The target was a bacterial 2Fe-2S ferredoxin-type domain-containing protein.

Target sequence: MPKVRFLQNGQVKEVEAKEGDSILQIALDAGIPMEHACGGNGFCTTCMCHVKEGMENLSPRNDREENMGVMNDPERLSCQAQVQGDVEVEVIEY

Starting minibinder sequence: SLSERERRENKHVYRNVKKIYLYHKEKGDPEKIEIGLRLLVEGAGWSEEIVYRVFRAVVEEYQ

All structures and binding effects described here were predicted computationally, and none was measured.

## Variant 1

The binder bearing R15M, Y23T and L40M was predicted to stick to the target far worse than the starting design, which served as the first reference. Binder Tyr23 had rested against target Glu66, Gly69 and Met71, whereas threonine reached only Gly69. Binder Met40 lost the leucine's contact with target Cys44, while Met15 still met target Tyr94. Reduced packing probably contributed, although no substitution was isolated.

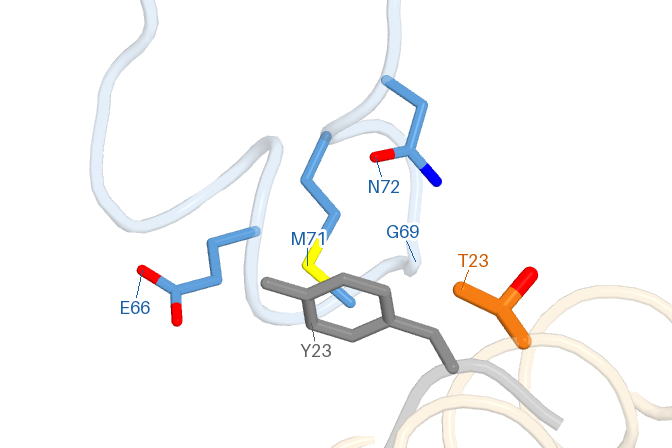
Y23T, with the old side chain in gray, the new one in orange, and target Glu66, Gly69, Met71 and Asn72 in blue. Dashes in these pictures mark polar contacts in a single prediction; the text counts only contacts that most of the models share.

## Variant 2

For this binder, H12R and I20T greatly hindered predicted binding. In the reference, binder His12 lay against target Thr46 and Tyr94, and binder Ile20 against target Met68. The variant could not be placed reliably, so the cost of putting a smaller, polar residue beside that methionine remained conjectural.

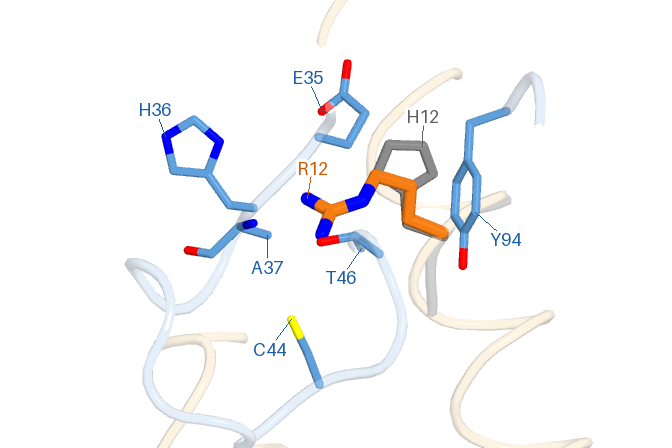
H12R, overlaid on the reference pose near target Glu35, Thr46 and Tyr94.

## Variant 3

According to the prediction, H24F made the binder much worse at holding the target. Binder His24 had hydrogen-bonded to the backbone of target Glu66 and Asn67, whereas phenylalanine only leaned on Asn67. This exposed backbone appeared to need a polar partner.

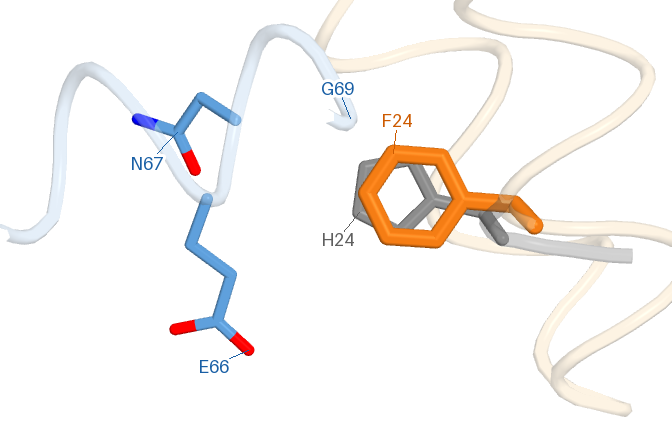
H24F beside target Glu66, Asn67 and Gly69.

## Variant 4

With R5F, K19H and L39M, the modelled association seemed to deteriorate sharply. Binder His19 replaced the lysine's salt bridge to target Glu75 with a hydrogen bond. Binder Met39 kept the leucine's partners, and position 5 made no lasting contact before or after. Loss of the charge pair was one plausible cause.

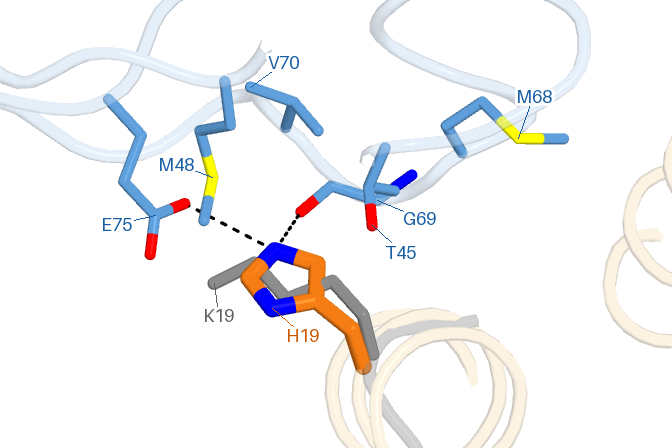
K19H near target Met48, Gly69 and Glu75.

## Variant 5

In the calculations, N16T and K27R appeared to compromise binding. Binder Thr16 preserved the hydrogen bonds to target Thr45, but Arg27 gave up the salt bridge to target Glu66 and merely grazed target Asn72. Retaining a positive charge thus did not guarantee the same pairing.

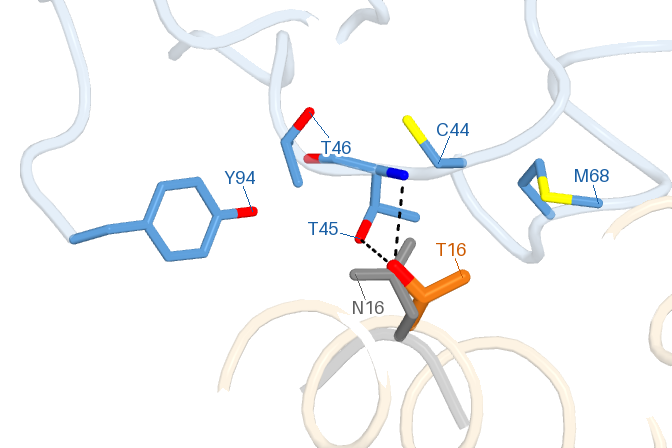
N16T beside target Cys44, Thr45 and Thr46.

## Variant 6

For the binder carrying A44L, predicted association was strongly disfavored relative to the reference. Leucine still touched target Cys38, but binder Leu40 lost target Cys44, and binder Trp46 lost target Ala37 and Thr46. The added bulk probably held these neighbors away from the surface.

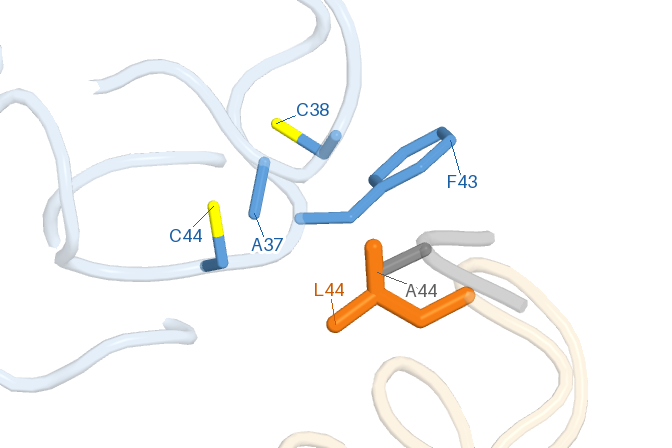
A44L near target Ala37, Cys38, Phe43 and Cys44.

## Variant 7

The binder bearing R15I was expected to stick to the target less well than the reference. Isoleucine lay against target Tyr94 just as arginine had, so the contacts did not explain the decline.

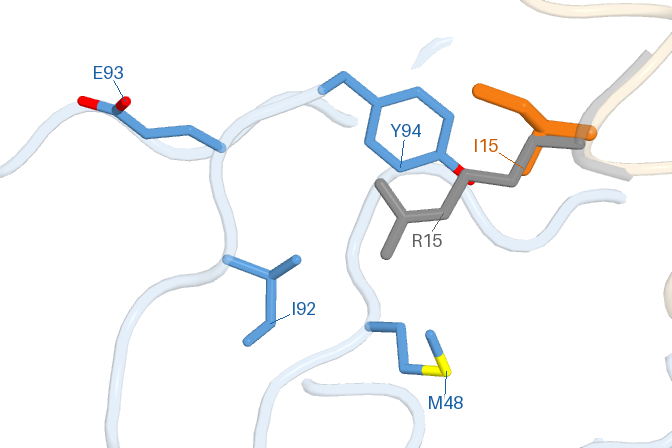
R15I near target Met48 and Tyr94.

## Variant 8

For this binder, R15V hindered computed binding. Contact with target Tyr94 again persisted. Together with the isoleucine result, this suggested that arginine's reach, charge or greater helix propensity mattered at binder position 15.

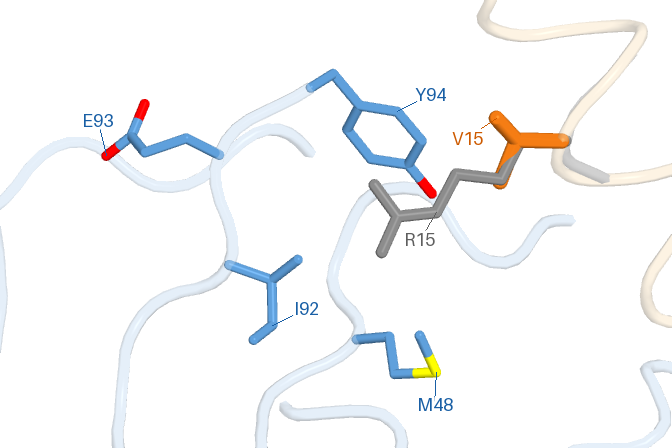
R15V near target Met48 and Tyr94.

## Variant 9

According to the prediction, N16H and Y23N left the binder far worse at holding the target. No dependable binding geometry emerged. The substitutions replaced both a hydrogen-bonding partner of target Thr45 and the ring covering target Gly69 and Met71, and their effects could not be separated here.

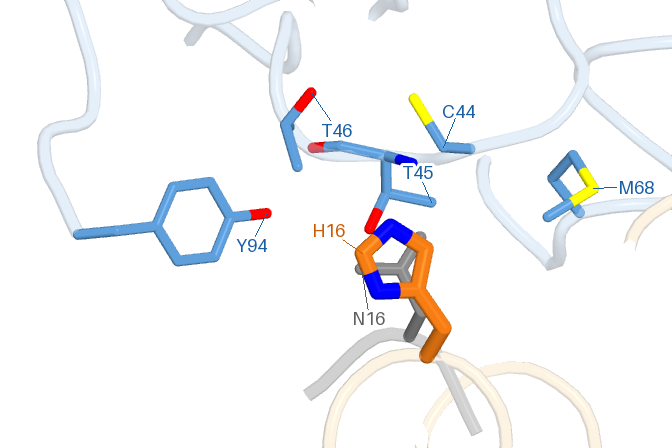
N16H near target Cys44, Thr45 and Thr46.

## Variant 10

With H12Y, K32E and L40K, predicted association seemed to deteriorate severely, and the binder's placement became uncertain. Lysine brought a charge to where binder Leu40 had met target Cys44, while binder Glu32 might have repelled target Glu66. Either change, or the larger ring at binder position 12, could have contributed.

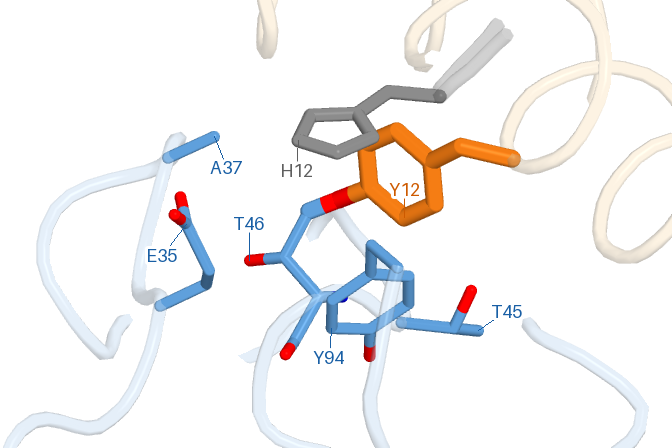
H12Y near target Glu35, Thr46 and Tyr94.

## Variant 11

As modelled, Y23Q appeared to compromise binding. Glutamine kept contact with target Gly69 and hydrogen-bonded to target Asn72, but no longer covered target Glu66 or Met71. Binder Asp29 also came close to the like-charged Glu66. The new hydrogen bond seemed a poor exchange for a broad aromatic surface.

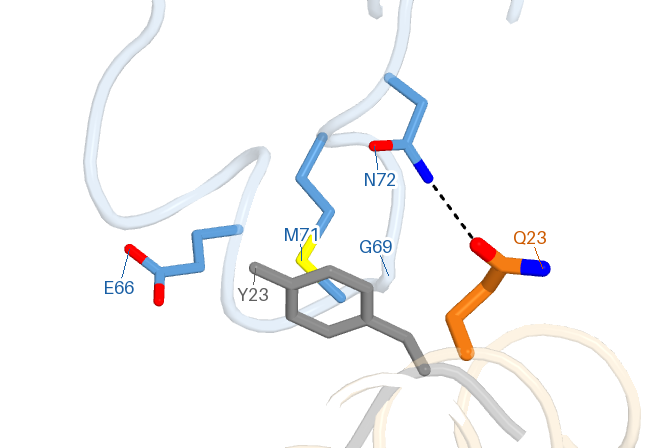
Y23Q beside target Glu66, Gly69, Met71 and Asn72.

## Variant 12

For the binder carrying N16L, K19Y and K27N, computed association was heavily disfavored relative to the reference. The complex could not be modelled with confidence. The replaced side chains had hydrogen-bonded to target Thr45 and paired with target Glu75 and Glu66, so several polar anchors were probably lost together.

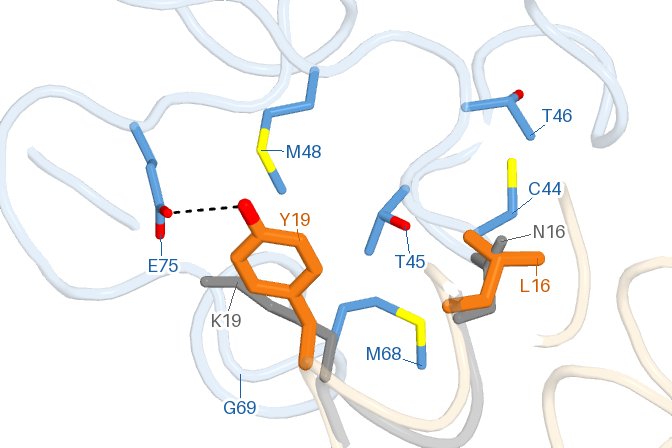
K19Y and N16L near target Thr45, Met68 and Glu75.

## Variant 13

The binder bearing N16S and E49D was predicted to stick to the target better than the reference, and replaced it. Binder Ser16 retained the hydrogen bonds to target Thr45, while position 49 remained outside the interface. Binder Arg15 gained a hydrogen bond to the Thr45 backbone and contact with target Met48, and binder Leu40 reached target Met68. The smaller serine may have allowed a closer fit, although E49D was not tested separately.

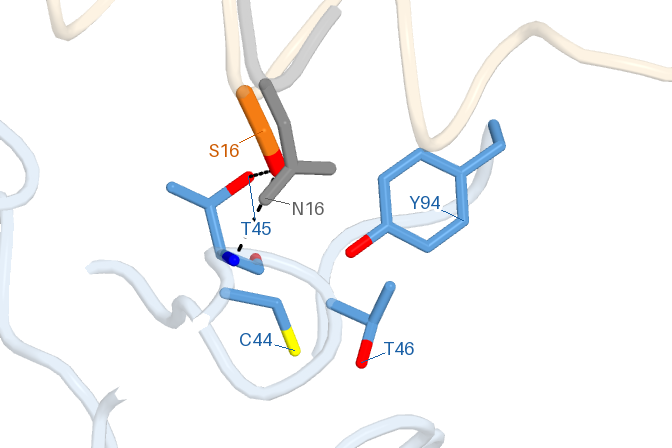
N16S beside target Cys44, Thr45 and Thr46.

## Variant 14

For this binder, S16H greatly hindered predicted binding. Serine had hydrogen-bonded to target Thr45, whereas histidine yielded no reliable arrangement of the two chains. This single substitution suggested that the site had little room for a ring, consistent with variant 9.

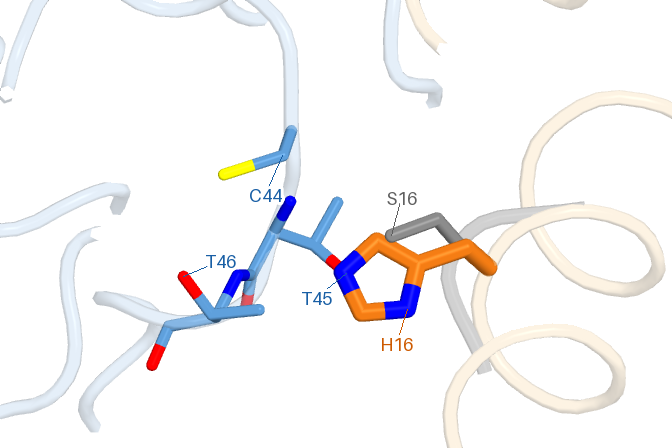
S16H near target Cys44, Thr45 and Thr46.

## Variant 15

According to the prediction, K18R, K25R and E48R made the binder better at holding the target, and all three entered the reference. None of these positions consistently touched the target, and binder Arg15 lost its hydrogen bond to target Thr45, so direct contacts did not account for the gain. The more positive net charge from E48R might have suited the acidic target.

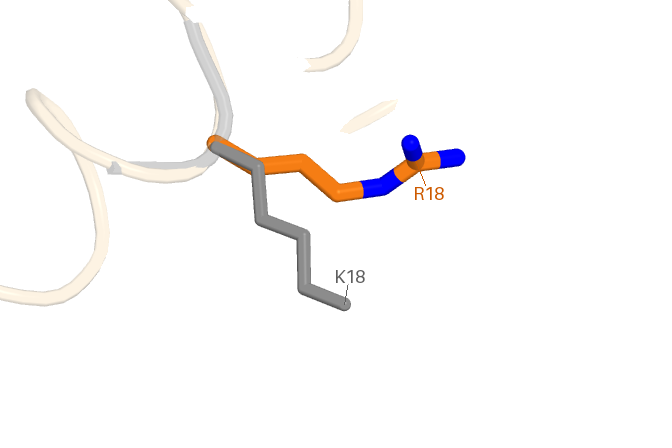
K18R on the binder, with no target residue close enough to be drawn.

## Variant 16

With L40Y, the computed association seemed to deteriorate markedly. Tyrosine retained contact with target Cys44 and Met68, but binder Leu39 lost Met68 and binder Ala44 lost target Phe43. Despite some new contacts from the binder's first helix, the larger ring probably disturbed the fit of the second.

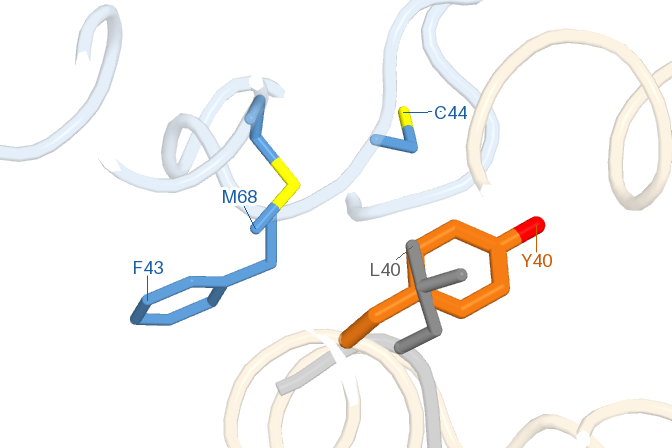
L40Y beside target Phe43, Cys44 and Met68.

## Variant 17

In the calculations, K19N and L39Q appeared to compromise binding severely. Binder Asn19 hydrogen-bonded to the backbone of target Met68 and Gly69 but lacked the salt bridge to target Glu75. Binder Gln39 gained a hydrogen bond to target Asn67 and lost contact with Met68. These bonds apparently could not replace a charge pair and nonpolar packing.

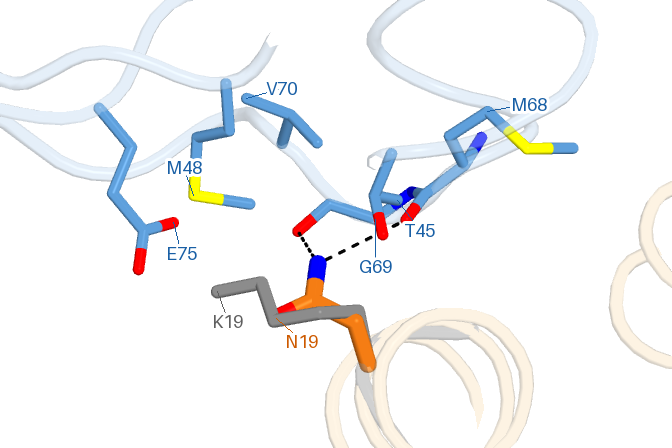
K19N near target Met68, Gly69 and Glu75.

## Variant 18

For the binder carrying H24Y, predicted association was favored over the reference, and the substitution was kept. Tyrosine maintained a hydrogen bond to the backbone of target Glu66, though not Asn67. Salt bridges appeared from binder Arg15 to target Glu35 and from binder Lys27 to target Glu66. The contrast with phenylalanine in variant 3 pointed to a role for the hydroxyl group.

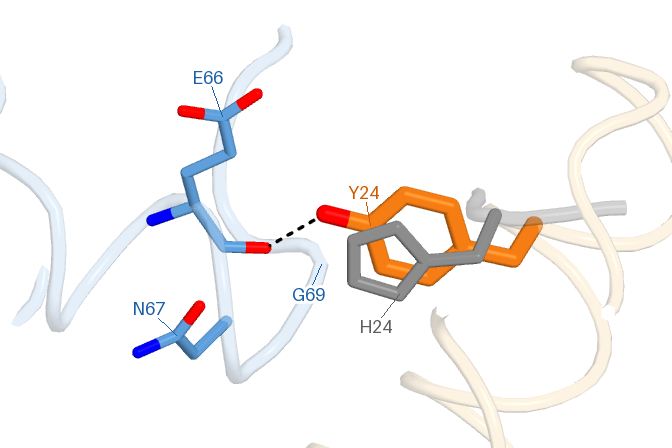
H24Y beside target Glu66, Asn67 and Gly69.

## Variant 19

The binder bearing I20V, Y24F and I35V was predicted to stick to the target less well than the reference. Binder Phe24 rested on target Glu66 and Asn67 without the backbone hydrogen bond, and binder Arg15 lost its salt bridge. Binder Val20 still met target Met68, whereas Val35 lost a marginal contact with Asn67. The result again suggested a need for hydrogen bonding at position 24, although the valines may have contributed.

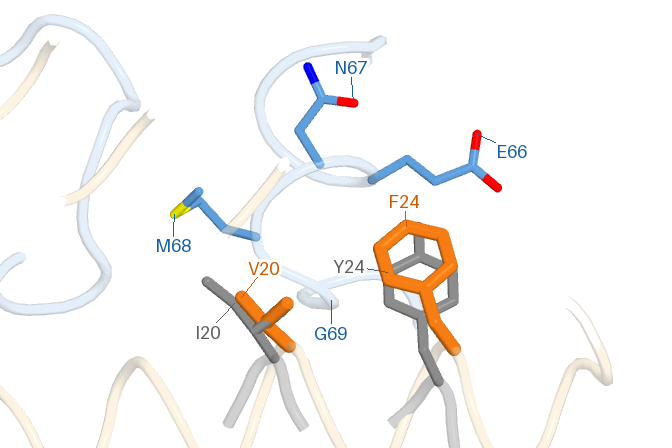
Y24F and I20V near target Glu66, Asn67 and Met68.

## Final design and target preferences

The best design was variant 18, which carried N16S, K18R, H24Y, K25R, E48R and E49D. It was predicted to bind far better than the starting design, with a confidently modelled interface.

Final sequence: SLSERERRENKHVYRSVRKIYLYYREKGDPEKIEIGLRLLVEGAGWSRDIVYRVFRAVVEEYQ

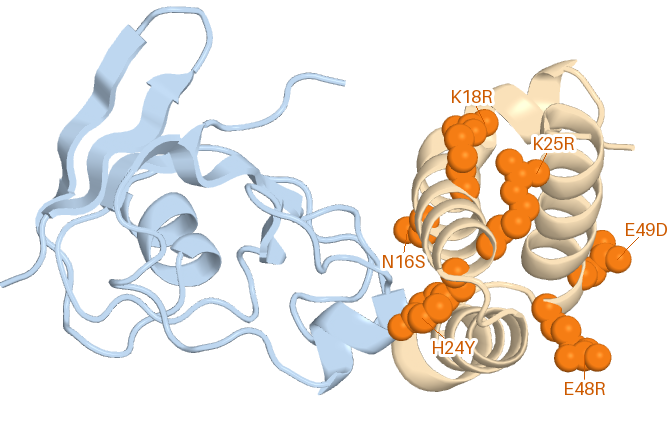
The final complex, with the target in pale blue, the binder in pale orange and side chains differing from the start as orange spheres.

On the binder's first helix, the predictions favored a small hydrogen-bonding residue, Ser16, against target Thr45, and a ring able to donate a hydrogen bond, Tyr24, at the backbone of target Glu66. Long, positively charged side chains suited the acidic surface, with binder Arg15, Lys19 and Lys27 pairing with target Glu35, Glu75 and Glu66, respectively. Binder Tyr23 provided aromatic cover for target Gly69 and Met71.

The predictions also favored closely fitted nonpolar residues. Binder Ile20, Leu39 and Leu40 gathered around target Met68, the small binder Ala44 sat against target Cys38 and Phe43, and binder Trp46 lay over target Ala37, Cys44 and Thr46.

Single substitutions in the binder argued against histidine at position 16, added bulk at 40 or 44, isoleucine or valine at 15, glutamine at 23 and phenylalanine at 24. Replacing binder Lys19 or Lys27, or making positions 20 or 39 polar, was also disfavored in the predictions, although those changes were examined only alongside others.